Q: The target is Ferrous iron transport protein A.

Target sequence: MPDRNNHMTLAELRNGMRADITAMNASDPGIIRLMTLGLVEGVAVEFRNAAIGGDPIEVSVFGASVSVRLDQARQIEVSPLEP

Starting minibinder sequence: NKLSENETLVFIALGQVLINIAERQKGEKNEKNAREMLKVAAKIIKKESSEDPEMKKIVELFESYAKEDKKLDEEIIRNIAKDFIELVLSKQ

Here is the predicted structure of the unmutated complex.
Amino acid sequence: MPDRNNHMTLAELRNGMRADITAMNASDPGIIRLMTLGLVEGVAVEFRNAAIGGDPIEVSVFGASVSVRLDQARQIEVSPLEP
Amino acid sequence: NKLSENETLVFIALGQVLINIAERQKGEKNEKNAREMLKVAAKIIKKESSEDPEMKKIVELFESYAKEDKKLDEEIIRNIAKDFIELVLSKQ
Repeated sequence: MPDRNNHMTLAELRNGMRADITAMNASDPGIIRLMTLGLVEGVAVEFRNAAIGGDPIEVSVFGASVSVRLDQARQIEVSPLEP
Repeated sequence: NKLSENETLVFIALGQVLINIAERQKGEKNEKNAREMLKVAAKIIKKESSEDPEMKKIVELFESYAKEDKKLDEEIIRNIAKDFIELVLSKQ
């Protein structure tokens, strides 16, 4: 769970959680690649799964599954949504 | 008007998401997802390229199709996304 409500990142999503993307570092090429898969500001994501060891995580966005490594997920700020 | 390299990559990414939504065959979910993505994309384009008249027309088009009272099917989504990507590439 995040230490502060205002600074949750995608890396902190867990089973049953959905969230809106509120900010991301668009100058990192790895983050741009994730944007082509649907991870853009204002879009809702849902946690699906994590690999053994917790990295990467799998999230759902626009009905598609996207694997996100934790070092990239930490660059994506989110706001939790009600289930 | 020219786009920076980063703006080009971001805008192409927006177009690619719309194409990906159009290619999924899940009926009502595709329409809902497309309207949400058009709304999101319009906000991003407006923020990044507010003074380009061609981009202003794109924002208006995206906003009009984001409304629930306007028909939006797979072919329309593809055409909107294709036209947008072509415009973006023309501004390099």

A: All structures and effects of sequence changes described here are inferred by computation, not measured.

Q: What does Ala13→Arg + Asn33→Pro do to the binder? Ala13, in helix 1, rests against the target's Met35 and Thr36, and Asn33, in helix 2, against its Phe62.

A: Predicted binding is far weaker, and no reliable complex emerges. Arginine may be too large for the space, or proline may disrupt the helix. The starting design stays as the parent sequence.

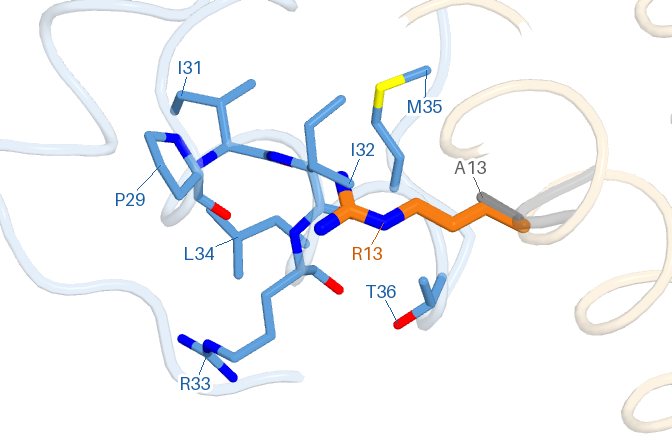
Ala13→Arg laid onto the earlier design's pose near the target's Ile32, Met35 and Thr36, with the old side chain gray, the new one orange and target residues blue. In every panel, a dashed line is a polar contact in that particular model; some don't hold up in repeat predictions, and the text doesn't count them.

Q: And Asn6→Glu? This helix 1 asparagine only grazes the target's Ala26, Ser27 and Ile32.

A: The modelled interface improves. Glu6 settles against Ala26, probably because its longer side chain reaches the target loop more easily. The swap enters the parent sequence.

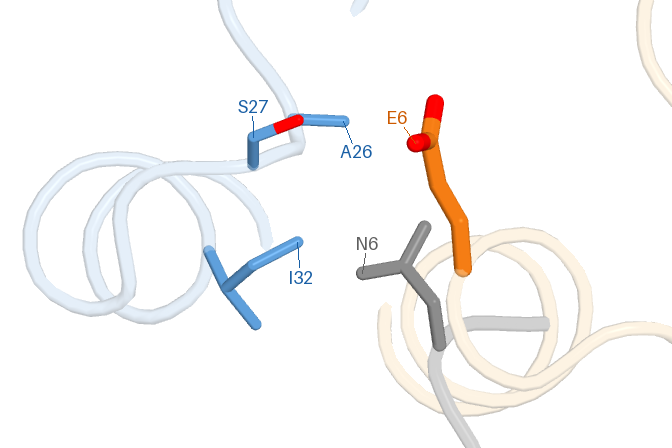
Asn6→Glu beside the target's Ala26, Ser27 and Ile32.

Q: What about Ser50→Gly + Lys82→Glu, in a binder loop and helix 4? Neither residue has a lasting contact with the target.

A: The calculation favors the pair, and both are kept. The new residues also stay off the target, but the binder's Arg24 gains a hydrogen bond to the backbone of target Phe62. The effect seems indirect and cannot be assigned to either swap.

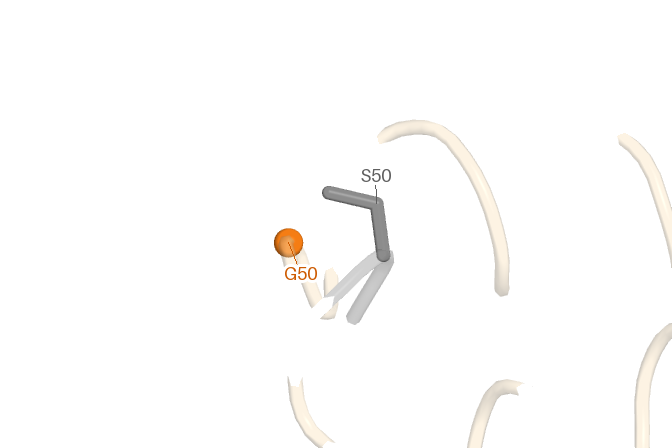
Ser50→Gly, with no target residue close enough to draw.

Q: The binder's Val40, in helix 2, leans on the target's Val43. How does Val40→Ile fare?

A: Predicted binding is essentially unchanged, so the swap is not adopted. Isoleucine adds contact with target Gly42, while the binder's Arg24 loses its hydrogen bond. The site appears to tolerate the extra carbon without rewarding it.

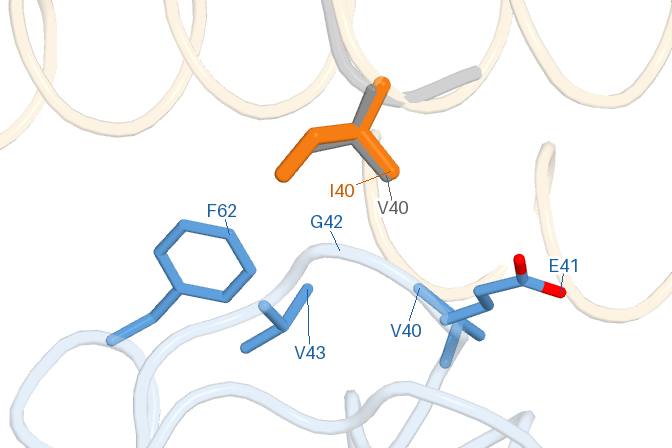
Val40→Ile near the target's Gly42 and Val43.

Q: What happens with Ala13→Leu + Asn20→Lys in helix 1? Ala13 meets the target's Met35 and Thr36, and Asn20 hydrogen-bonds to that threonine's backbone.

A: The variant is expected to reduce affinity greatly and is dropped. It has no dependable placement on the target. Leucine may crowd a close fit, and lysine may fail to reproduce the short amide's hydrogen bond.

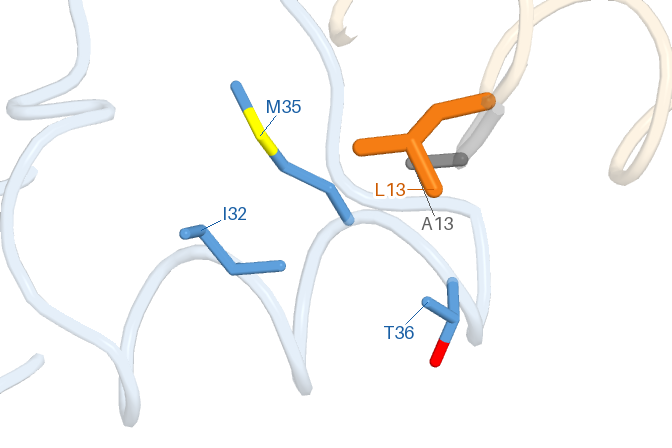
Ala13→Leu facing the target's Ile32, Met35 and Thr36.

Q: And Ala13→Val + Val17→Pro? Alongside Ala13's contacts with the target's Met35 and Thr36, Val17 touches its Thr36, Gly38 and Phe62.

A: The calculation strongly disfavors this, leaving the parent sequence in place. Again the complex is uncertain. Proline lacks the backbone NH that a helix needs, and branched valine may fit poorly where alanine sits.

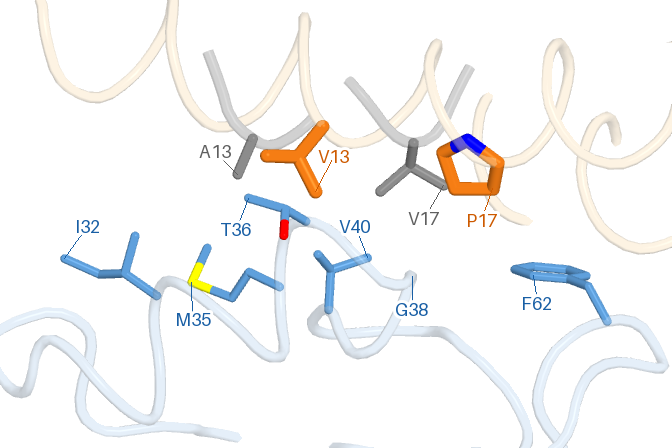
Ala13→Val and Val17→Pro near the target's Met35, Thr36, Gly38 and Phe62.

Q: Val10, in helix 1, lightly brushes the target's Ala26, Ile32 and Met35. What does Val10→Ile do?

A: Predicted binding is weaker, so valine stays. Ile10 presses on Ala26 and Met35, and the binder's Gln16 gains contact with target Thr36. However, Glu6 loses a hydrogen bond it makes to target Ser27 in the parent sequence. The added bulk may nudge the helix out of position.

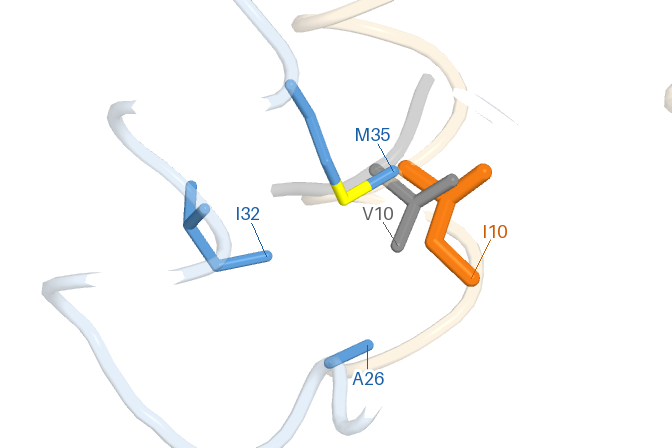
Val10→Ile among the target's Ala26, Ile32 and Met35.

Q: How about Gln25→Met + Glu36→Pro? The binder's Gln25 is in a loop without steady target contact, while Glu36, in helix 2, lies against target Phe62.

A: The modelled interface deteriorates sharply, and neither is kept. Neither new residue engages the target. The binder's Val17 and Ile21 also lose Phe62, and Ala13 loses target Thr36, although Gln16 gains it. A helix distorted by proline is plausible, but the swaps are not separated.

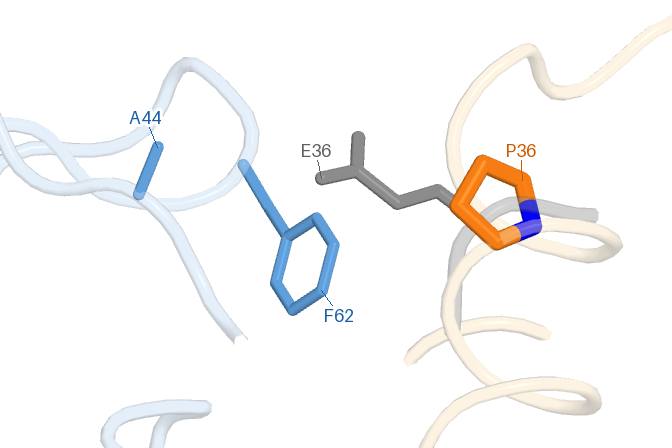
Glu36→Pro near the target's Ala44 and Phe62.

Q: Lys47, in helix 2, forms a salt bridge with the target's Glu41. What follows from Lys47→Tyr?

A: Predicted binding is much weaker, with no trustworthy arrangement of the chains, so lysine remains. Tyrosine has no positive charge to pair with Glu41, and its ring may be hard to accommodate.

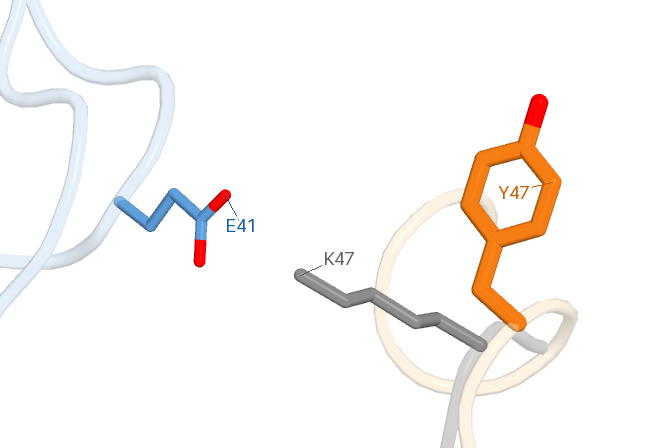
Lys47→Tyr beside the target's Glu41.

Q: And Gln16→Met + Met37→Phe? Gln16, in helix 1, skims the target's Thr36, and Met37, in helix 2, nestles against its Val40 and Phe62.

A: These are expected to reduce affinity and are set aside. Met16 contacts Thr36 and Phe37 keeps both partners, but the binder's Val17 loses Phe62. A rigid ring may fit less well than flexible methionine, though either swap could be responsible.

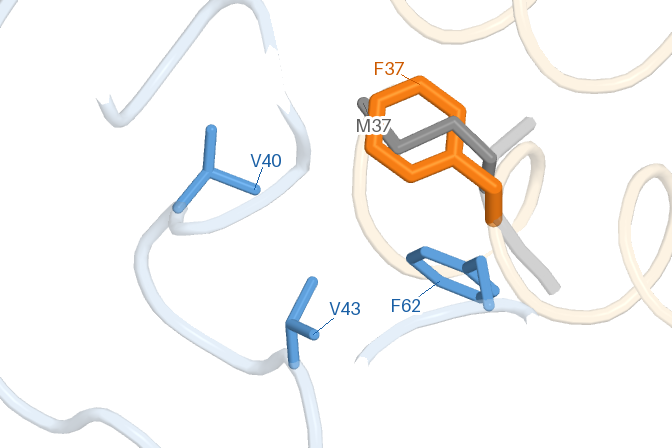
Met37→Phe against the target's Val40, Val43 and Phe62.

Q: What does Val10→Phe make of valine's light contacts with the target's Ala26, Ile32 and Met35?

A: The calculation disfavors it, and valine is retained. Phe10 lies against Ala26 and Met35, while the binder's Gln16 reaches target Thr36 and Gln25 hydrogen-bonds to the backbone of target Phe62. But the binder's Glu6, Leu9 and Ala13 lose their packing on Ala26, Ile32 and Thr36, respectively. As with isoleucine, extra size seems to displace neighbors.

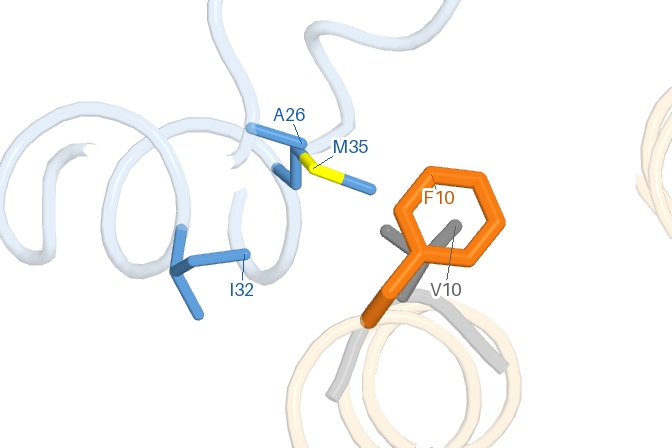
Val10→Phe beside the target's Ala26, Ile32 and Met35.

Q: What about Glu36→Lys + Val40→Ile, where the original binder residues touch the target's Phe62 and Val43, respectively?

A: The modelled interface deteriorates, so the parent sequence stands. Lys36 leaves the target, Ile40 adds target Gly42, and the binder's Ile44 loses target Val40. Since Val40→Ile alone is neutral, lysine is the likelier cause, perhaps through the lost Phe62 contact.

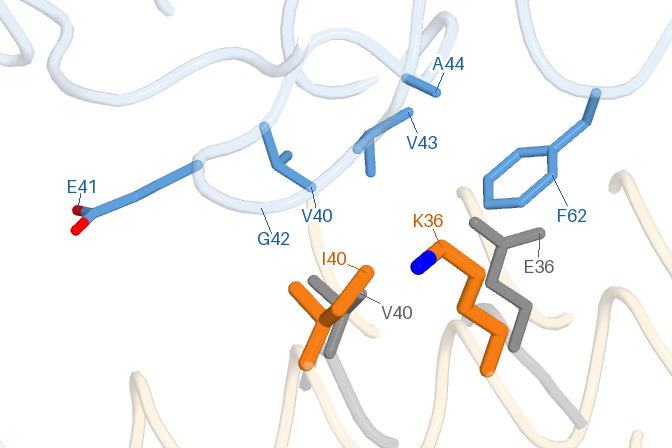
Glu36→Lys and Val40→Ile near the target's Gly42, Val43 and Phe62.

Q: And Glu6→Lys + Lys47→Ser? Glu6 touches the target's Ala26 and hydrogen-bonds to its Ser27, while Lys47 pairs with its Glu41.

A: A large drop in affinity is expected, and neither swap is carried forward. Both positions disengage. The binder's Ala13 and Val17 also lose target Thr36, and Met37 loses target Val40. Removing two polar anchors together may loosen the hydrophobic contacts between them.

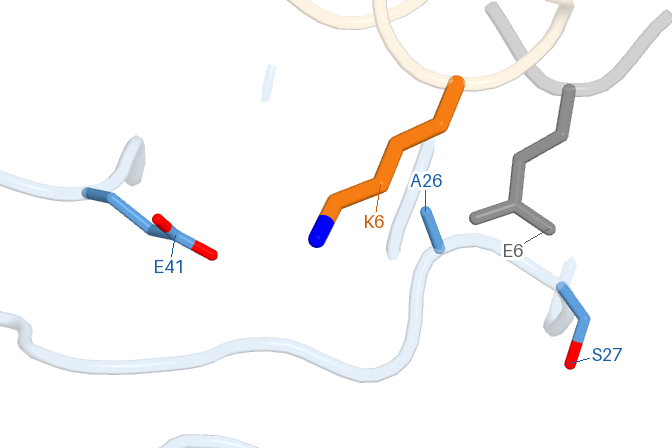
Glu6→Lys shown with the target's Ala26, Ser27 and Glu41.

Q: What does Lys47→Asn do by itself, at the salt bridge to target Glu41?

A: Predicted binding is weaker, so Lys47 stays. Asparagine makes no lasting target contact, and no other contact loss appears. This suggests that polarity is not enough and that lysine's charge and reach matter.

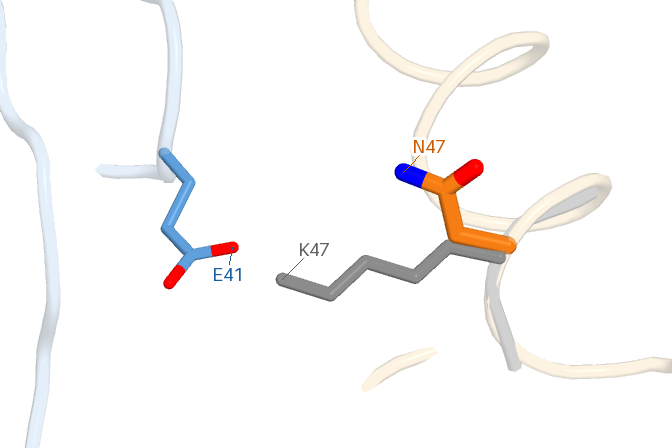
Lys47→Asn near the target's Glu41.

Q: How does Glu6→Ala + Arg24→Glu fare in helix 1? Glu6 engages the target's Ala26 and Ser27, and Arg24 rests on its Ala64 and hydrogen-bonds to the backbone of its Phe62.

A: The pair is heavily disfavored by the calculation and is discarded. No convincing complex forms. Alanine's side chain cannot hydrogen-bond, and glutamate cannot donate a bond to a backbone carbonyl as arginine can. Either loss might contribute.

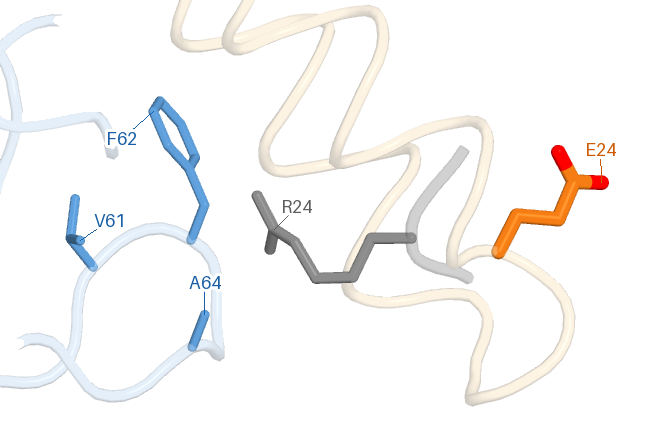
Arg24→Glu laid onto the earlier design's pose near the target's Val61, Phe62 and Ala64.

Q: And Val17→Ala + Val40→Ile? The binder's Val17 touches the target's Thr36, Gly38 and Phe62, and its Val40 touches target Val43.

A: Predicted binding is stronger, and both join the parent sequence. Ala17 keeps only Thr36, and Ile40 stays on Val43. The binder's Gln16 gains Thr36, while Arg24 loses its hydrogen bond. Because Val40→Ile alone is neutral, alanine probably drives the gain, possibly with help from Ile40. It is small and suits helices, so it may let helix 1 sit more comfortably.

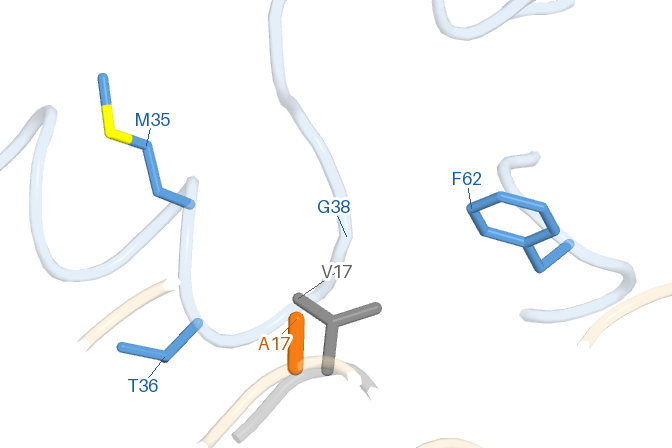
Val17→Ala near the target's Met35, Thr36, Gly38 and Phe62.

Q: What comes of Glu36→Ala + Ile40→Lys? These binder residues rest on the target's Phe62 and Val43, respectively.

A: The modelled interface deteriorates, and neither is adopted. Ala36 scarcely reaches Phe62. Lys40 touches Val43 and target Gly42 and hydrogen-bonds to the glycine's backbone. That bond may not repay the lost ring contact or the cost of a charge beside a nonpolar surface.

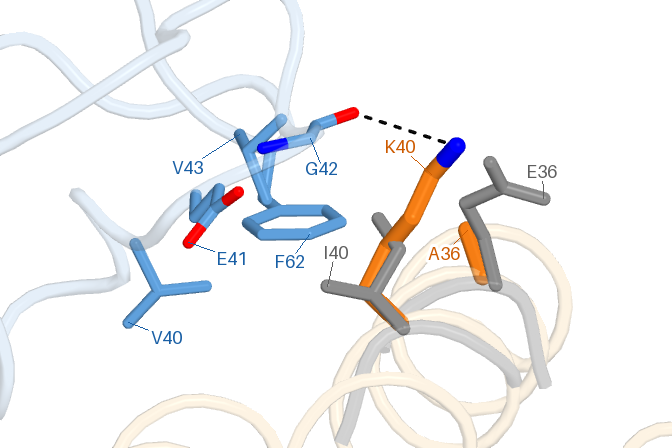
Glu36→Ala and Ile40→Lys near the target's Gly42, Val43 and Phe62.

Q: Thr8, in helix 1, has no steady contact with the target. What about Thr8→Val?

A: Expected affinity is about the same, so threonine stays. Valine is similar in shape and also makes no lasting contact, which probably explains the indifference.

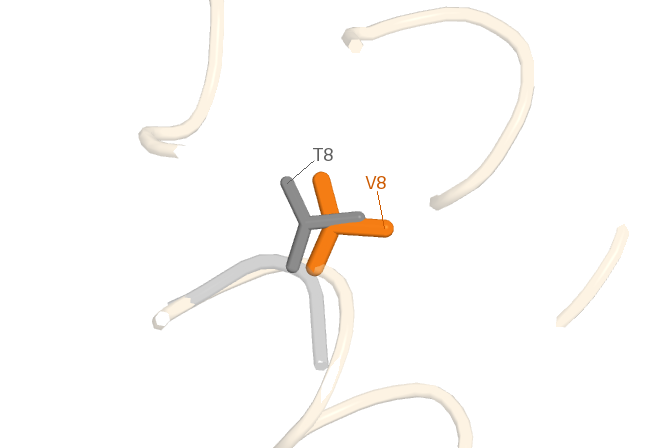
Thr8→Val, with no target residue near enough to draw.

Q: And Arg24→Gln + Asn33→Leu? Arg24 now only brushes the target's Leu37, Phe62 and Ala64, while Asn33 lies against Phe62 and hydrogen-bonds to its backbone.

A: The calculation disfavors the pair, and the parent sequence is unchanged. Gln24 grazes Phe62 and Ala64. Leu33 keeps the packing but cannot supply the hydrogen bond, a plausible cause, although the loss of arginine may also count.

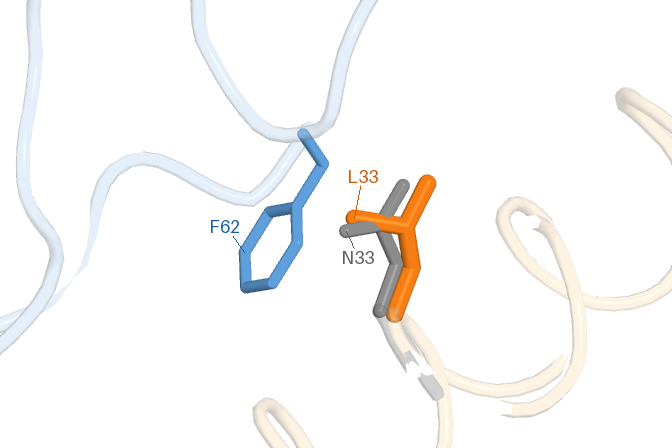
Asn33→Leu beside the target's Phe62.

Q: Which design comes out best overall?

A: The one carrying Asn6→Glu + Val17→Ala + Val40→Ile + Ser50→Gly + Lys82→Glu. Its predicted binding is far stronger than the starting design's, and its interface is modelled with confidence.

Final sequence: NKLSEEETLVFIALGQALINIAERQKGEKNEKNAREMLKIAAKIIKKESGEDPEMKKIVELFESYAKEDKKLDEEIIRNIAEDFIELVLSKQ

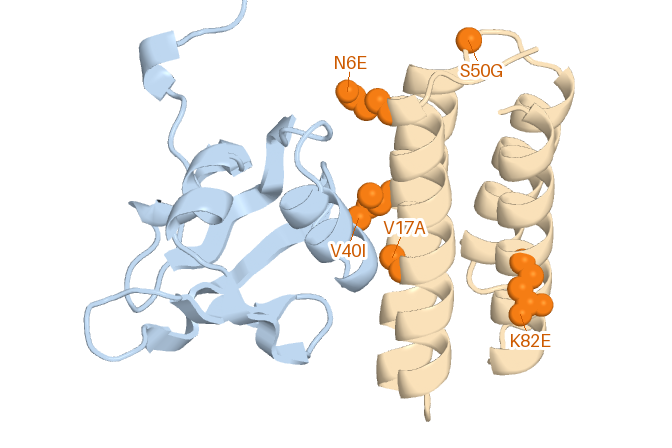
The whole final complex, with the target pale blue, the binder pale orange and side chains that differ from the start as orange spheres.

Q: What does this target want from a binder?

A: The predictions favor two helices covering a largely nonpolar surface. On helix 1, Leu9, Val10 and Ala13 meet the target's Ile32 and Met35, while Gln16 and Ala17 meet its Thr36. Modest side chains suit positions 10 and 17, and apparently 13, though that position only changes alongside other swaps.

The binder's Leu14, Met37 and Ile44 cover target Val40, and valine or isoleucine at binder position 40 covers target Val43. The binder's Ile21, Asn33, Glu36 and Met37 surround target Phe62.

The favored polar contacts are Glu6 to target Ser27, Asn20 and Asn33 to the backbones of target Thr36 and Phe62, and positively charged Lys47 to target Glu41. Single swaps support Glu6 and Lys47, whereas the evidence for the asparagines comes from paired changes.

The predictions argue against enlarging position 10 or removing the charge at 47 and, less directly, against bulk at 13, replacing Glu36 or putting proline in the contact helices. A new contact is no guarantee of a better modelled interface, especially when it costs existing ones.